Interviewer: The target is the regulator of nucleoside diphosphate kinase from Alphaproteobacteria: MSAPTSQEPPIVLDAAWSDRLEELAAVAIRRGLGTVGDRLMAEVARATVLPSAEMPADVVNIGSAVRYRDEVSGREHSVSLVLPQNVDIDRGRISVLTPVGAALIGLRTGATIGWETREGEERRLTVLEVTPAK

The starting nanobody, numbered sequentially, is: QVQLVESGGGLVQPGGSLRLSCAASGFTLEDDYLTWVRQAPGKGPEWIADIWGSRSYYRDDSTKGRFTISRDNAKNTLYLQMTSLKPEDTALYYCTAVLLEEVFFYNDGPYRGPGTQVTVSS

A model of the two together, with the target as the first chain:
């Protein structure tokens, strides 16, 4: 198990969602989705948790529209980050319970973070733009 | 094959109570992400409550005061107990289920039942 390094960006979570994210991570671990479950649990544990009214507009939150760049391919992607119940691939809504989703939650614009594909491949992404949920 | 079938709707007077059921088949309702949603005529879908793991969440305090989501794993059934019903609660109520492995591996959306009509009228 790798400990967080000094090069990982800070994570800020909305108090409206932090408890639900922790429970989702716990269930994921129990269901054998330990890679993403452990990732989410670690992010929740190290996060600064703020009241919803204090959440910065440039931090990825549940409901945020996010544009990010895959640093390996250089390709840009636009997604909305949602809880599993609101997944809609045709509208670009991806679950926080995915490798990319778990990596994105709580990052601010400009942050770069590593993540691991479902196949175990190491990747990096950079958040380019965040549009808050309304 | 995964199926969800709701029941328990009907016509009820204001102030009345109903218990909606969502019977699941093709999977076990243990730790999956389960939700009740309603849709009134001419309006978009409205999330009511969800349950996953050991916790339940409600749209707002008013909903929590009148509605209770629960599940019975032995009967593979999700419930919504509604009390103090108002005409504004008139809607088609349906349940959804998210199977976590399908979300993780395929980013698949939830399964949904056809719904059960609740009509609150004098």
């Amino acid at each position: 198990m790798s400990a967080p390094t000094s090069q990982e960006p800070p994570i800020v979570l909305d108090a409206a969602w932090s408890d639900r994210l922790e429970e989702l991570a716990a269930v994921a671990i129990r269901r054998g989705l330990g890679t993403v479950g452990d990732r989410l649990m670690a992010e929740v544990a190290r996060a600064t948790v703020l009241p919803s009214a204090e959440m910065p507009a440039d931090v990825v939150n549940i409901g945020s529209a996010v544009r990010y760049r895959d640093e390996v391919s250089g390709r840009e992607h636009s997604v909305s980050l949602v809880l599993p119940q609101n997944v809609d691939i045709d509208r670009g809504r991806i679950s926080v319970l995915t490798p990319v989703g778990a990596a994105l939650i709580g990052l601010r614009t400009g942050a770069t973070i590593g993540w691991e594909t479902r196949e175990g491949e190491e990747r990096r992404l950079t958040v380019l733009e965040v549009t808050p949920a309304k | 094959q995964v199926q969800l079938v709701e029941s328990g709707g009907g016509l009820v007077q204001p102030g009345g109570s109903l218990r909606l059921s969502c019977a699941a088949s093709g999977f076990t309702l243990e730790d999956d992400y389960l939700t009740w949603v309603r849709q009134a005529p001419g309006k978009g879908p409205e999330w009511i409550a969800d349950i996953w793991g050991s916790r339940s969440y409600y749209r707002d305090d008013s909903t929590k005061g009148r509605f209770t989501i629960s599940r019975d794993n032995a009967k593979n059934t999700l419930y919504l107990q509604m009390t103090s019903l108002k005409p504004e609660d008139t809607a088609l109520y349906y349940c959804t289920a998210v199977l976590l492995e399908e979300v993780f591996f395929y980013n698949d959306g939830p399964y949904r039942g056809p719904g059960t009509q609740v009509t609150v009228s004098s």

Designer: All structures and outcomes here are computed predictions, not measurements.

Interviewer: The binder's W52, in CDR2, rests against target R20, E23 and L24. How does W52L affect the bound state?

Designer: It is predicted to be greatly stabilised, and this design becomes the parent sequence. Leucine keeps target E23 and L24 and trades R20 for V27, while binder L100 gains target P84. The smaller hydrophobic side chain probably fits this helix better.

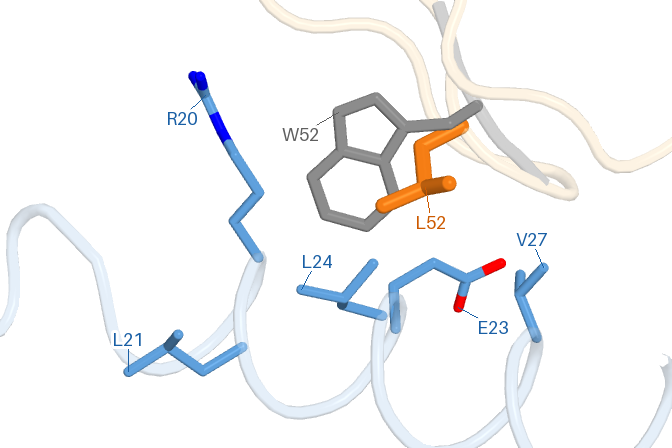
W52L beside target R20, E23, L24 and V27, with the old side chain gray, the new one orange and target residues blue. Dashes in these pictures mark polar contacts in a single prediction; a bond that most other predictions lack is treated as absent in the text.

Interviewer: Binder D32, in CDR1, forms a salt bridge with target R31, and N107, in CDR3, contacts target I89. Is binding lower or higher after D32E/N107G?

Designer: Essentially the same in the prediction, so the parent sequence stays. Glutamate preserves the bridge, while glycine only grazes target V87 and I89. A new backbone hydrogen bond between binder D31 and target R31 may offset the lost packing.

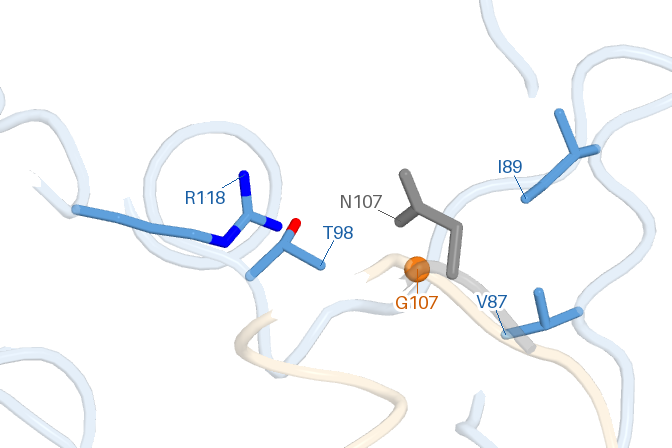
N107G with target V87 and I89.

Interviewer: Binder D50, in CDR2, pairs with target R20, and G109, in CDR3, skims target V87. What does D50I/G109A do to affinity?

Designer: It lowers predicted affinity. Isoleucine hardly reaches target R20 or Q85, and alanine adds no real packing. The cost could come from a poorly fitting isoleucine or from losing glycine's flexibility.

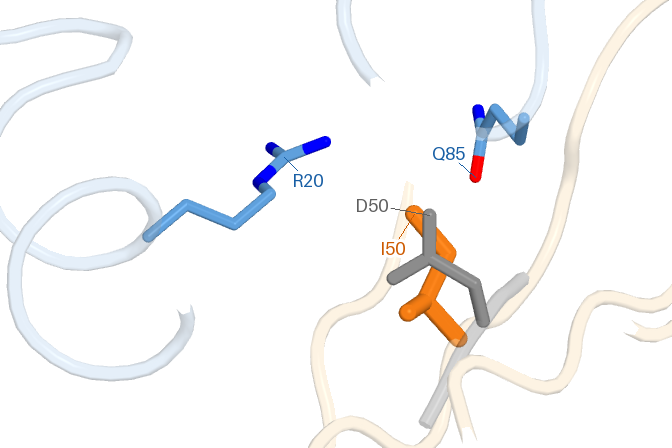
D50I with target R20 and Q85.

Interviewer: In CDR3, L100 nestles among target L24, V27, P84 and L97, and N107 meets target I89. Does L100V/N107V help, hurt or do neither?

Designer: It is predicted to hurt badly, and no reliable bound arrangement emerges. Valine may be too short to fill the hydrophobic patch around binder position 100, but either mutation could be responsible.

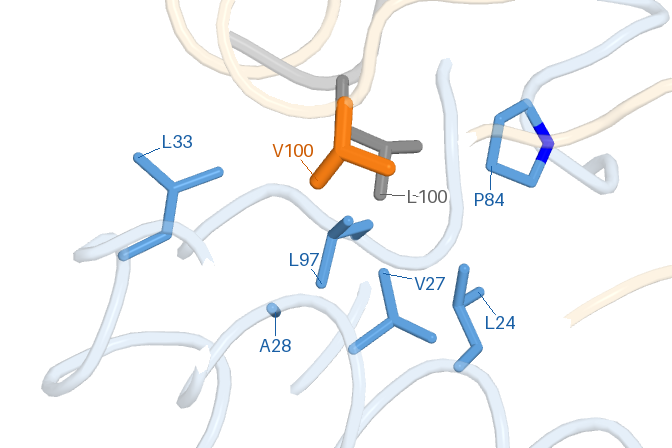
L100V with target L24, V27, P84 and L97.

Interviewer: F104, in CDR3, contacts target L33, V36, T98, P99 and R118. Is F104Y an upgrade over the parent sequence?

Designer: No, it's a predicted sideways move. Tyrosine keeps those contacts except T98, along with a backbone hydrogen bond to target R118. Either aromatic ring seems to suit this site.

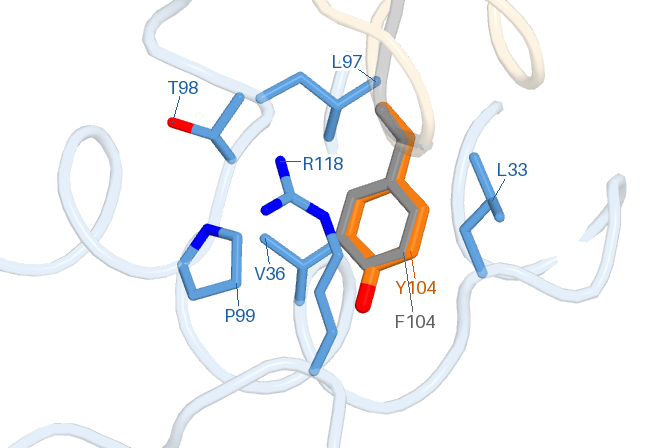
F104Y with target L33, V36, P99 and R118.

Interviewer: G53, in CDR2, lightly brushes target E23, V27 and R30, while V103, in CDR3, leans on target P84. Does G53R/V103I tend to improve or spoil binding?

Designer: It is expected to spoil it severely. The binder cannot be placed with confidence, so there are no new contacts to interpret. Both side chains grow, which suggests crowding, and arginine might also repel target R30.

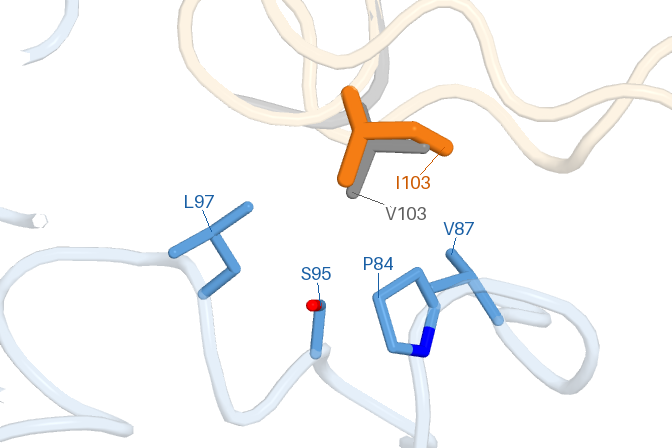
V103I with target P84, V87, S95 and L97.

Interviewer: Binder D32 pairs with target R31. Y57, in CDR2, hydrogen-bonds to target D19 and lies against R20. How would you characterise the impact of D32E/Y57F?

Designer: The modelled bound state is stabilised, and both mutations join the parent sequence. Glutamate keeps the bridge, phenylalanine covers target D19 and R20, and binder D31 gains a backbone hydrogen bond to target R31. The hydroxyl appears dispensable, though neither mutation is tested alone.

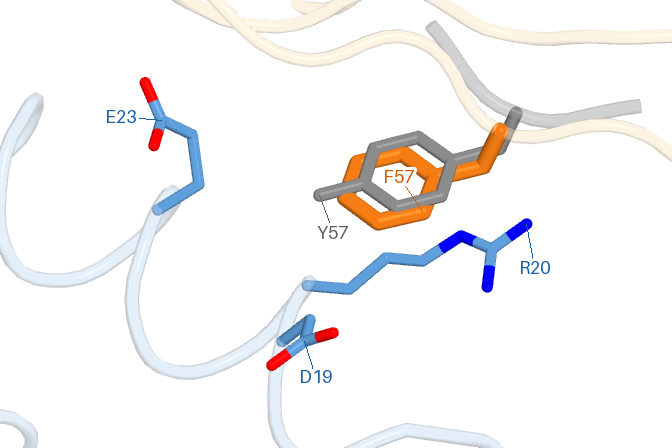
Y57F with target D19, R20 and E23.

Interviewer: Binder G53 sits just within reach of target E23, V27 and R30. Is binding lower or higher after G53V?

Designer: Lower, by prediction, even though valine makes fuller contact with target V27 and R30. This position may need glycine's small size or backbone freedom, which would also fit the arginine design.

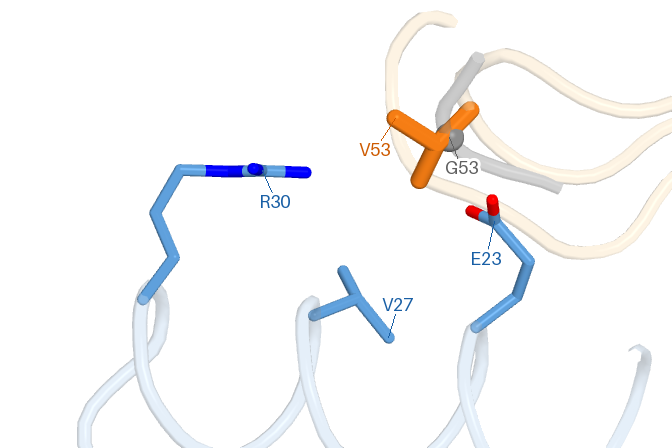
G53V with target E23, V27 and R30.

Interviewer: Binder G109 has only marginal contact with target V87. What does G109L do to affinity?

Designer: Computed affinity falls. Leucine merely brushes target V87 and D88, and binder V103 loses target P84. A side chain here may distort CDR3 while offering little in return.

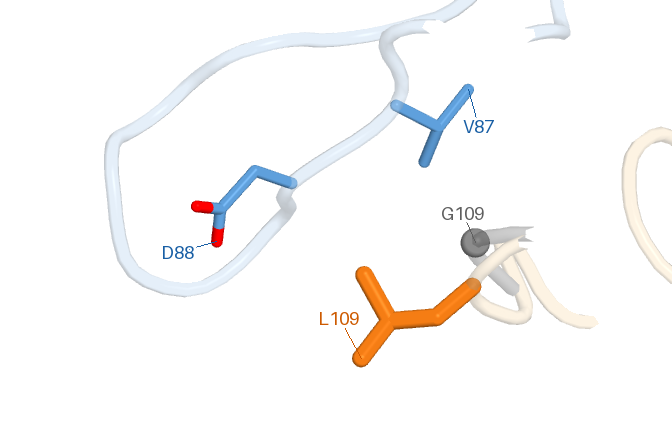
G109L with target V87 and D88.

Interviewer: Binder F104 lies among target L33, V36, P99 and R118, and D108, also in CDR3, grazes target V87. How do you rate F104Y/D108K?

Designer: It helps predicted binding, and both mutations enter the parent sequence. Their contacts are unchanged, but binder V103 gains target V87. Since F104Y alone is neutral in an earlier background, D108K is the likelier contributor, perhaps because positive charge suits the neighbourhood of target D88. No salt bridge appears there, however.

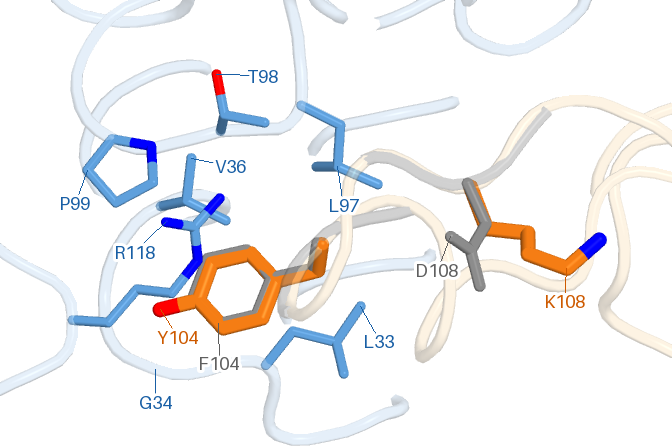
F104Y/D108K with target L33, V36, P99 and R118.

Interviewer: Binder F57 covers target D19 and R20. Is F57G an upgrade?

Designer: No, it's a predicted downgrade. Glycine scarcely reaches target R20, and binder V103 loses target V87. The ring probably supplies useful packing against this end of the helix.

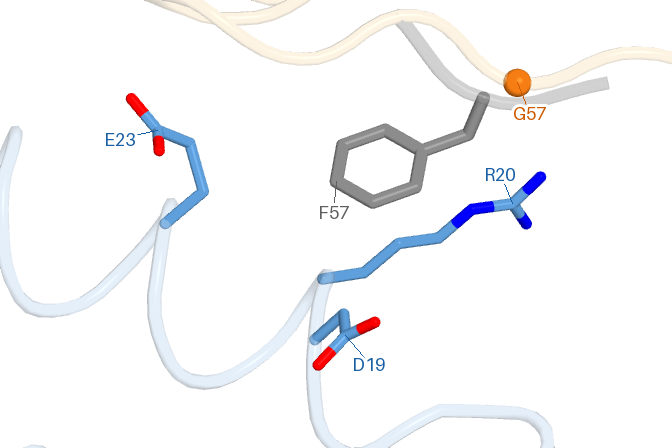
F57G with target D19, R20 and E23.

Interviewer: In CDR3, E101 bridges to target R31 and touches L33, while F105 skims target R118. Does E101D/F105M improve or spoil binding?

Designer: It seems to do neither in the model. Aspartate keeps the bridge but loses target L33, methionine settles against target R118, and binder N107 hydrogen-bonds to the target backbone at R93 and S95. Gains and losses may cancel.

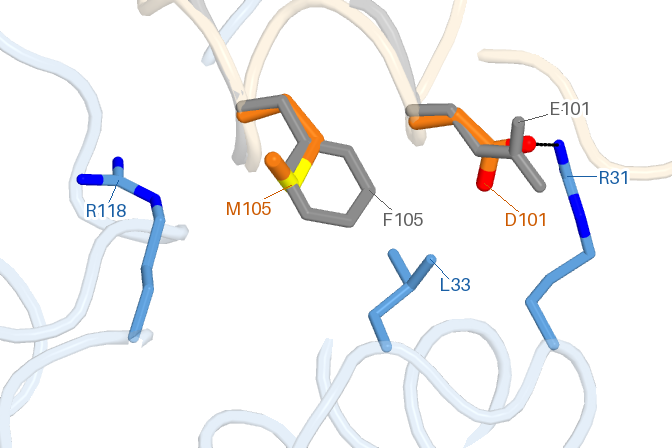
E101D/F105M with target R31, L33 and R118.

Interviewer: Binder F57 rests on target D19 and R20, and binder G109 brushes target V87. What happens to the bound state with F57R/G109L?

Designer: It is predicted to be destabilised. Arginine reaches target W17 but brings its positive charge close to target R20, while leucine contacts target D88. Repulsion is plausible, but G109L is unfavourable alone and could account for the decline.

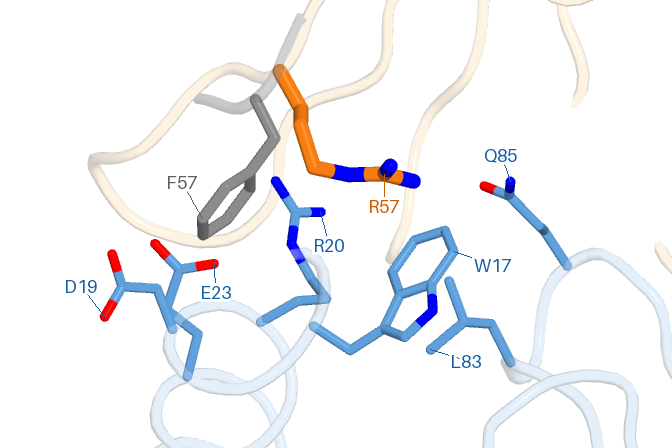
F57R with target W17, D19 and R20.

Interviewer: Y33, in CDR1, spans target L24 and P84, and binder N107 touches target I89. Is binding lower or higher after Y33W/N107Y?

Designer: Predicted binding is lower. Yet tryptophan adds target R20, L83 and Q85, and tyrosine adds target T98 and R118, hydrogen-bonding to the latter. Binder V103 does lose target V87, but the contacts don't readily explain the result.

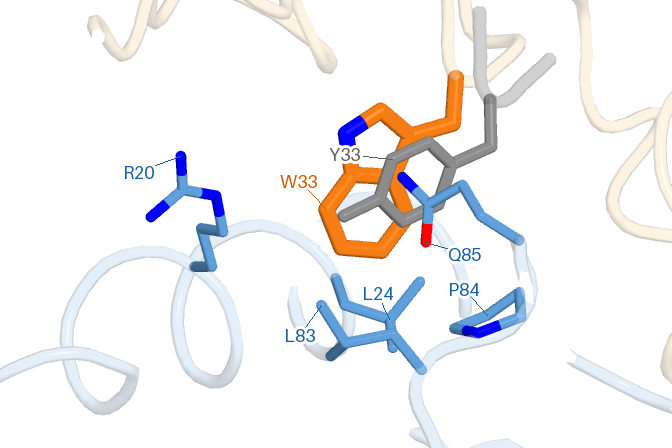
Y33W with target R20, L24, L83, P84 and Q85.

Interviewer: With binder N107 against target I89, what does N107M alone do to affinity?

Designer: It sharply lowers computed affinity. Methionine meets target V87 instead, binder L100 loses target L97, and binder E101 loses both target L33 and its bridge to R31. Other contacts form, but the longer, nonpolar side chain seems to push CDR3 into a poorer arrangement.

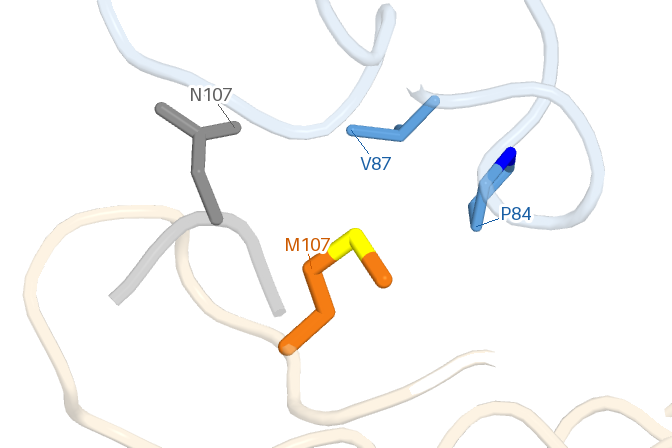
N107M with target P84 and V87, the old binder superimposed on the new pose.

Interviewer: S56, in CDR2, has no persistent target contact, and binder F105 grazes target R118. Is S56T/F105E helpful, harmful or neutral?

Designer: Neutral, as predicted binding goes. Threonine finds no lasting partner, and glutamate forms no bridge with target R118, so both positions look peripheral. Elsewhere, binder E101 loses its bridge while N107 gains hydrogen bonds to the target backbone.

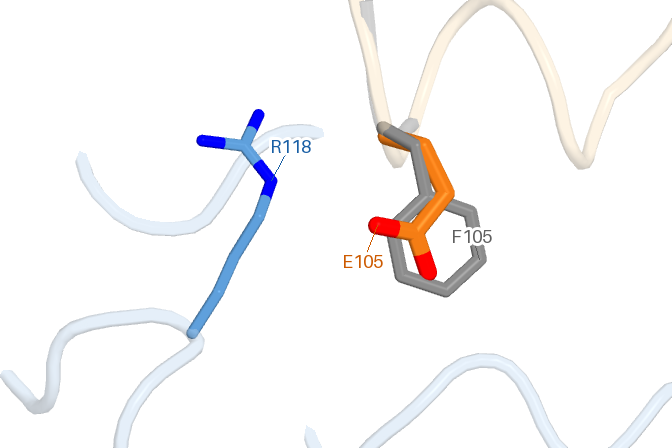
F105E with target R118.

Interviewer: Binder F105 still only skims target R118. Is F105S an upgrade?

Designer: No, the prediction is another sideways move. Serine makes the same glancing contact, suggesting that the ring contributes little here.

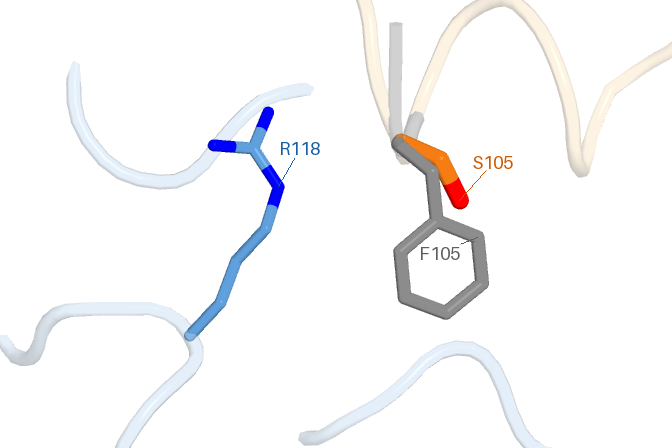
F105S with target R118.

Interviewer: Binder D50 bridges to target R20, and binder Y104 sits among target L33, V36, P99 and R118. Does D50L/Y104Q improve or spoil binding?

Designer: It is expected to do neither, so the parent sequence stays. Leucine lies against target R20. Glutamine keeps target L33, V36 and the backbone bond to R118, and adds a hydrogen bond to the backbone of L33. These contacts may compensate for the lost bridge and ring, or one mutation may offset the other.

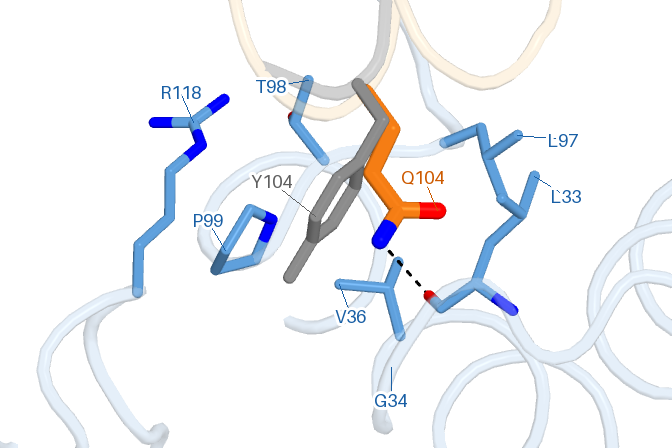
Y104Q with target L33, V36, P99 and R118.

Interviewer: Which design ranks best overall?

Designer: The one carrying D32E/W52L/Y57F/F104Y/D108K. It is predicted to bind far better than the start, with a confidently modelled interface: QVQLVESGGGLVQPGGSLRLSCAASGFTLEDEYLTWVRQAPGKGPEWIADILGSRSFYRDDSTKGRFTISRDNAKNTLYLQMTSLKPEDTALYYCTAVLLEEVYFYNKGPYRGPGTQVTVSS

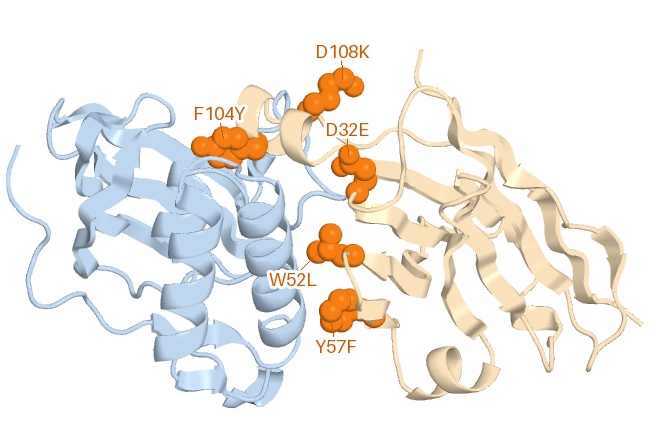
The whole final complex, with the target pale blue, the binder pale orange and side chains that differ from the start as orange spheres.

Interviewer: What does this target want from a binder?

Designer: The predictions favour well-fitted hydrophobic side chains along the target helix from D19 to V27. The clearest case is leucine over tryptophan at binder position 52, accompanied by a ring at 57. Binder Y33 and L100 link that helix to the target's loops at P84 and L97, though both are varied only alongside other mutations.

Around this core, binder D31, E32, E101 and D50 pair with target arginines, although the last two bridges are lost in some designs without a net predicted cost. The target patch around L33, V36 and P99 accepts phenylalanine or tyrosine at binder position 104, and glutamine alongside D50L. Lysine appears favoured at 108, and 105 tolerates varied chemistry.

The predictions also favour keeping binder glycines 53 and 109, and asparagine at 107, where glycine is tolerated alongside D32E. They argue against stripping the ring from 57, placing methionine at 107 and, less certainly, using other hydrophobic residues there or shortening L100. Extra contacts alone do not ensure better predicted binding.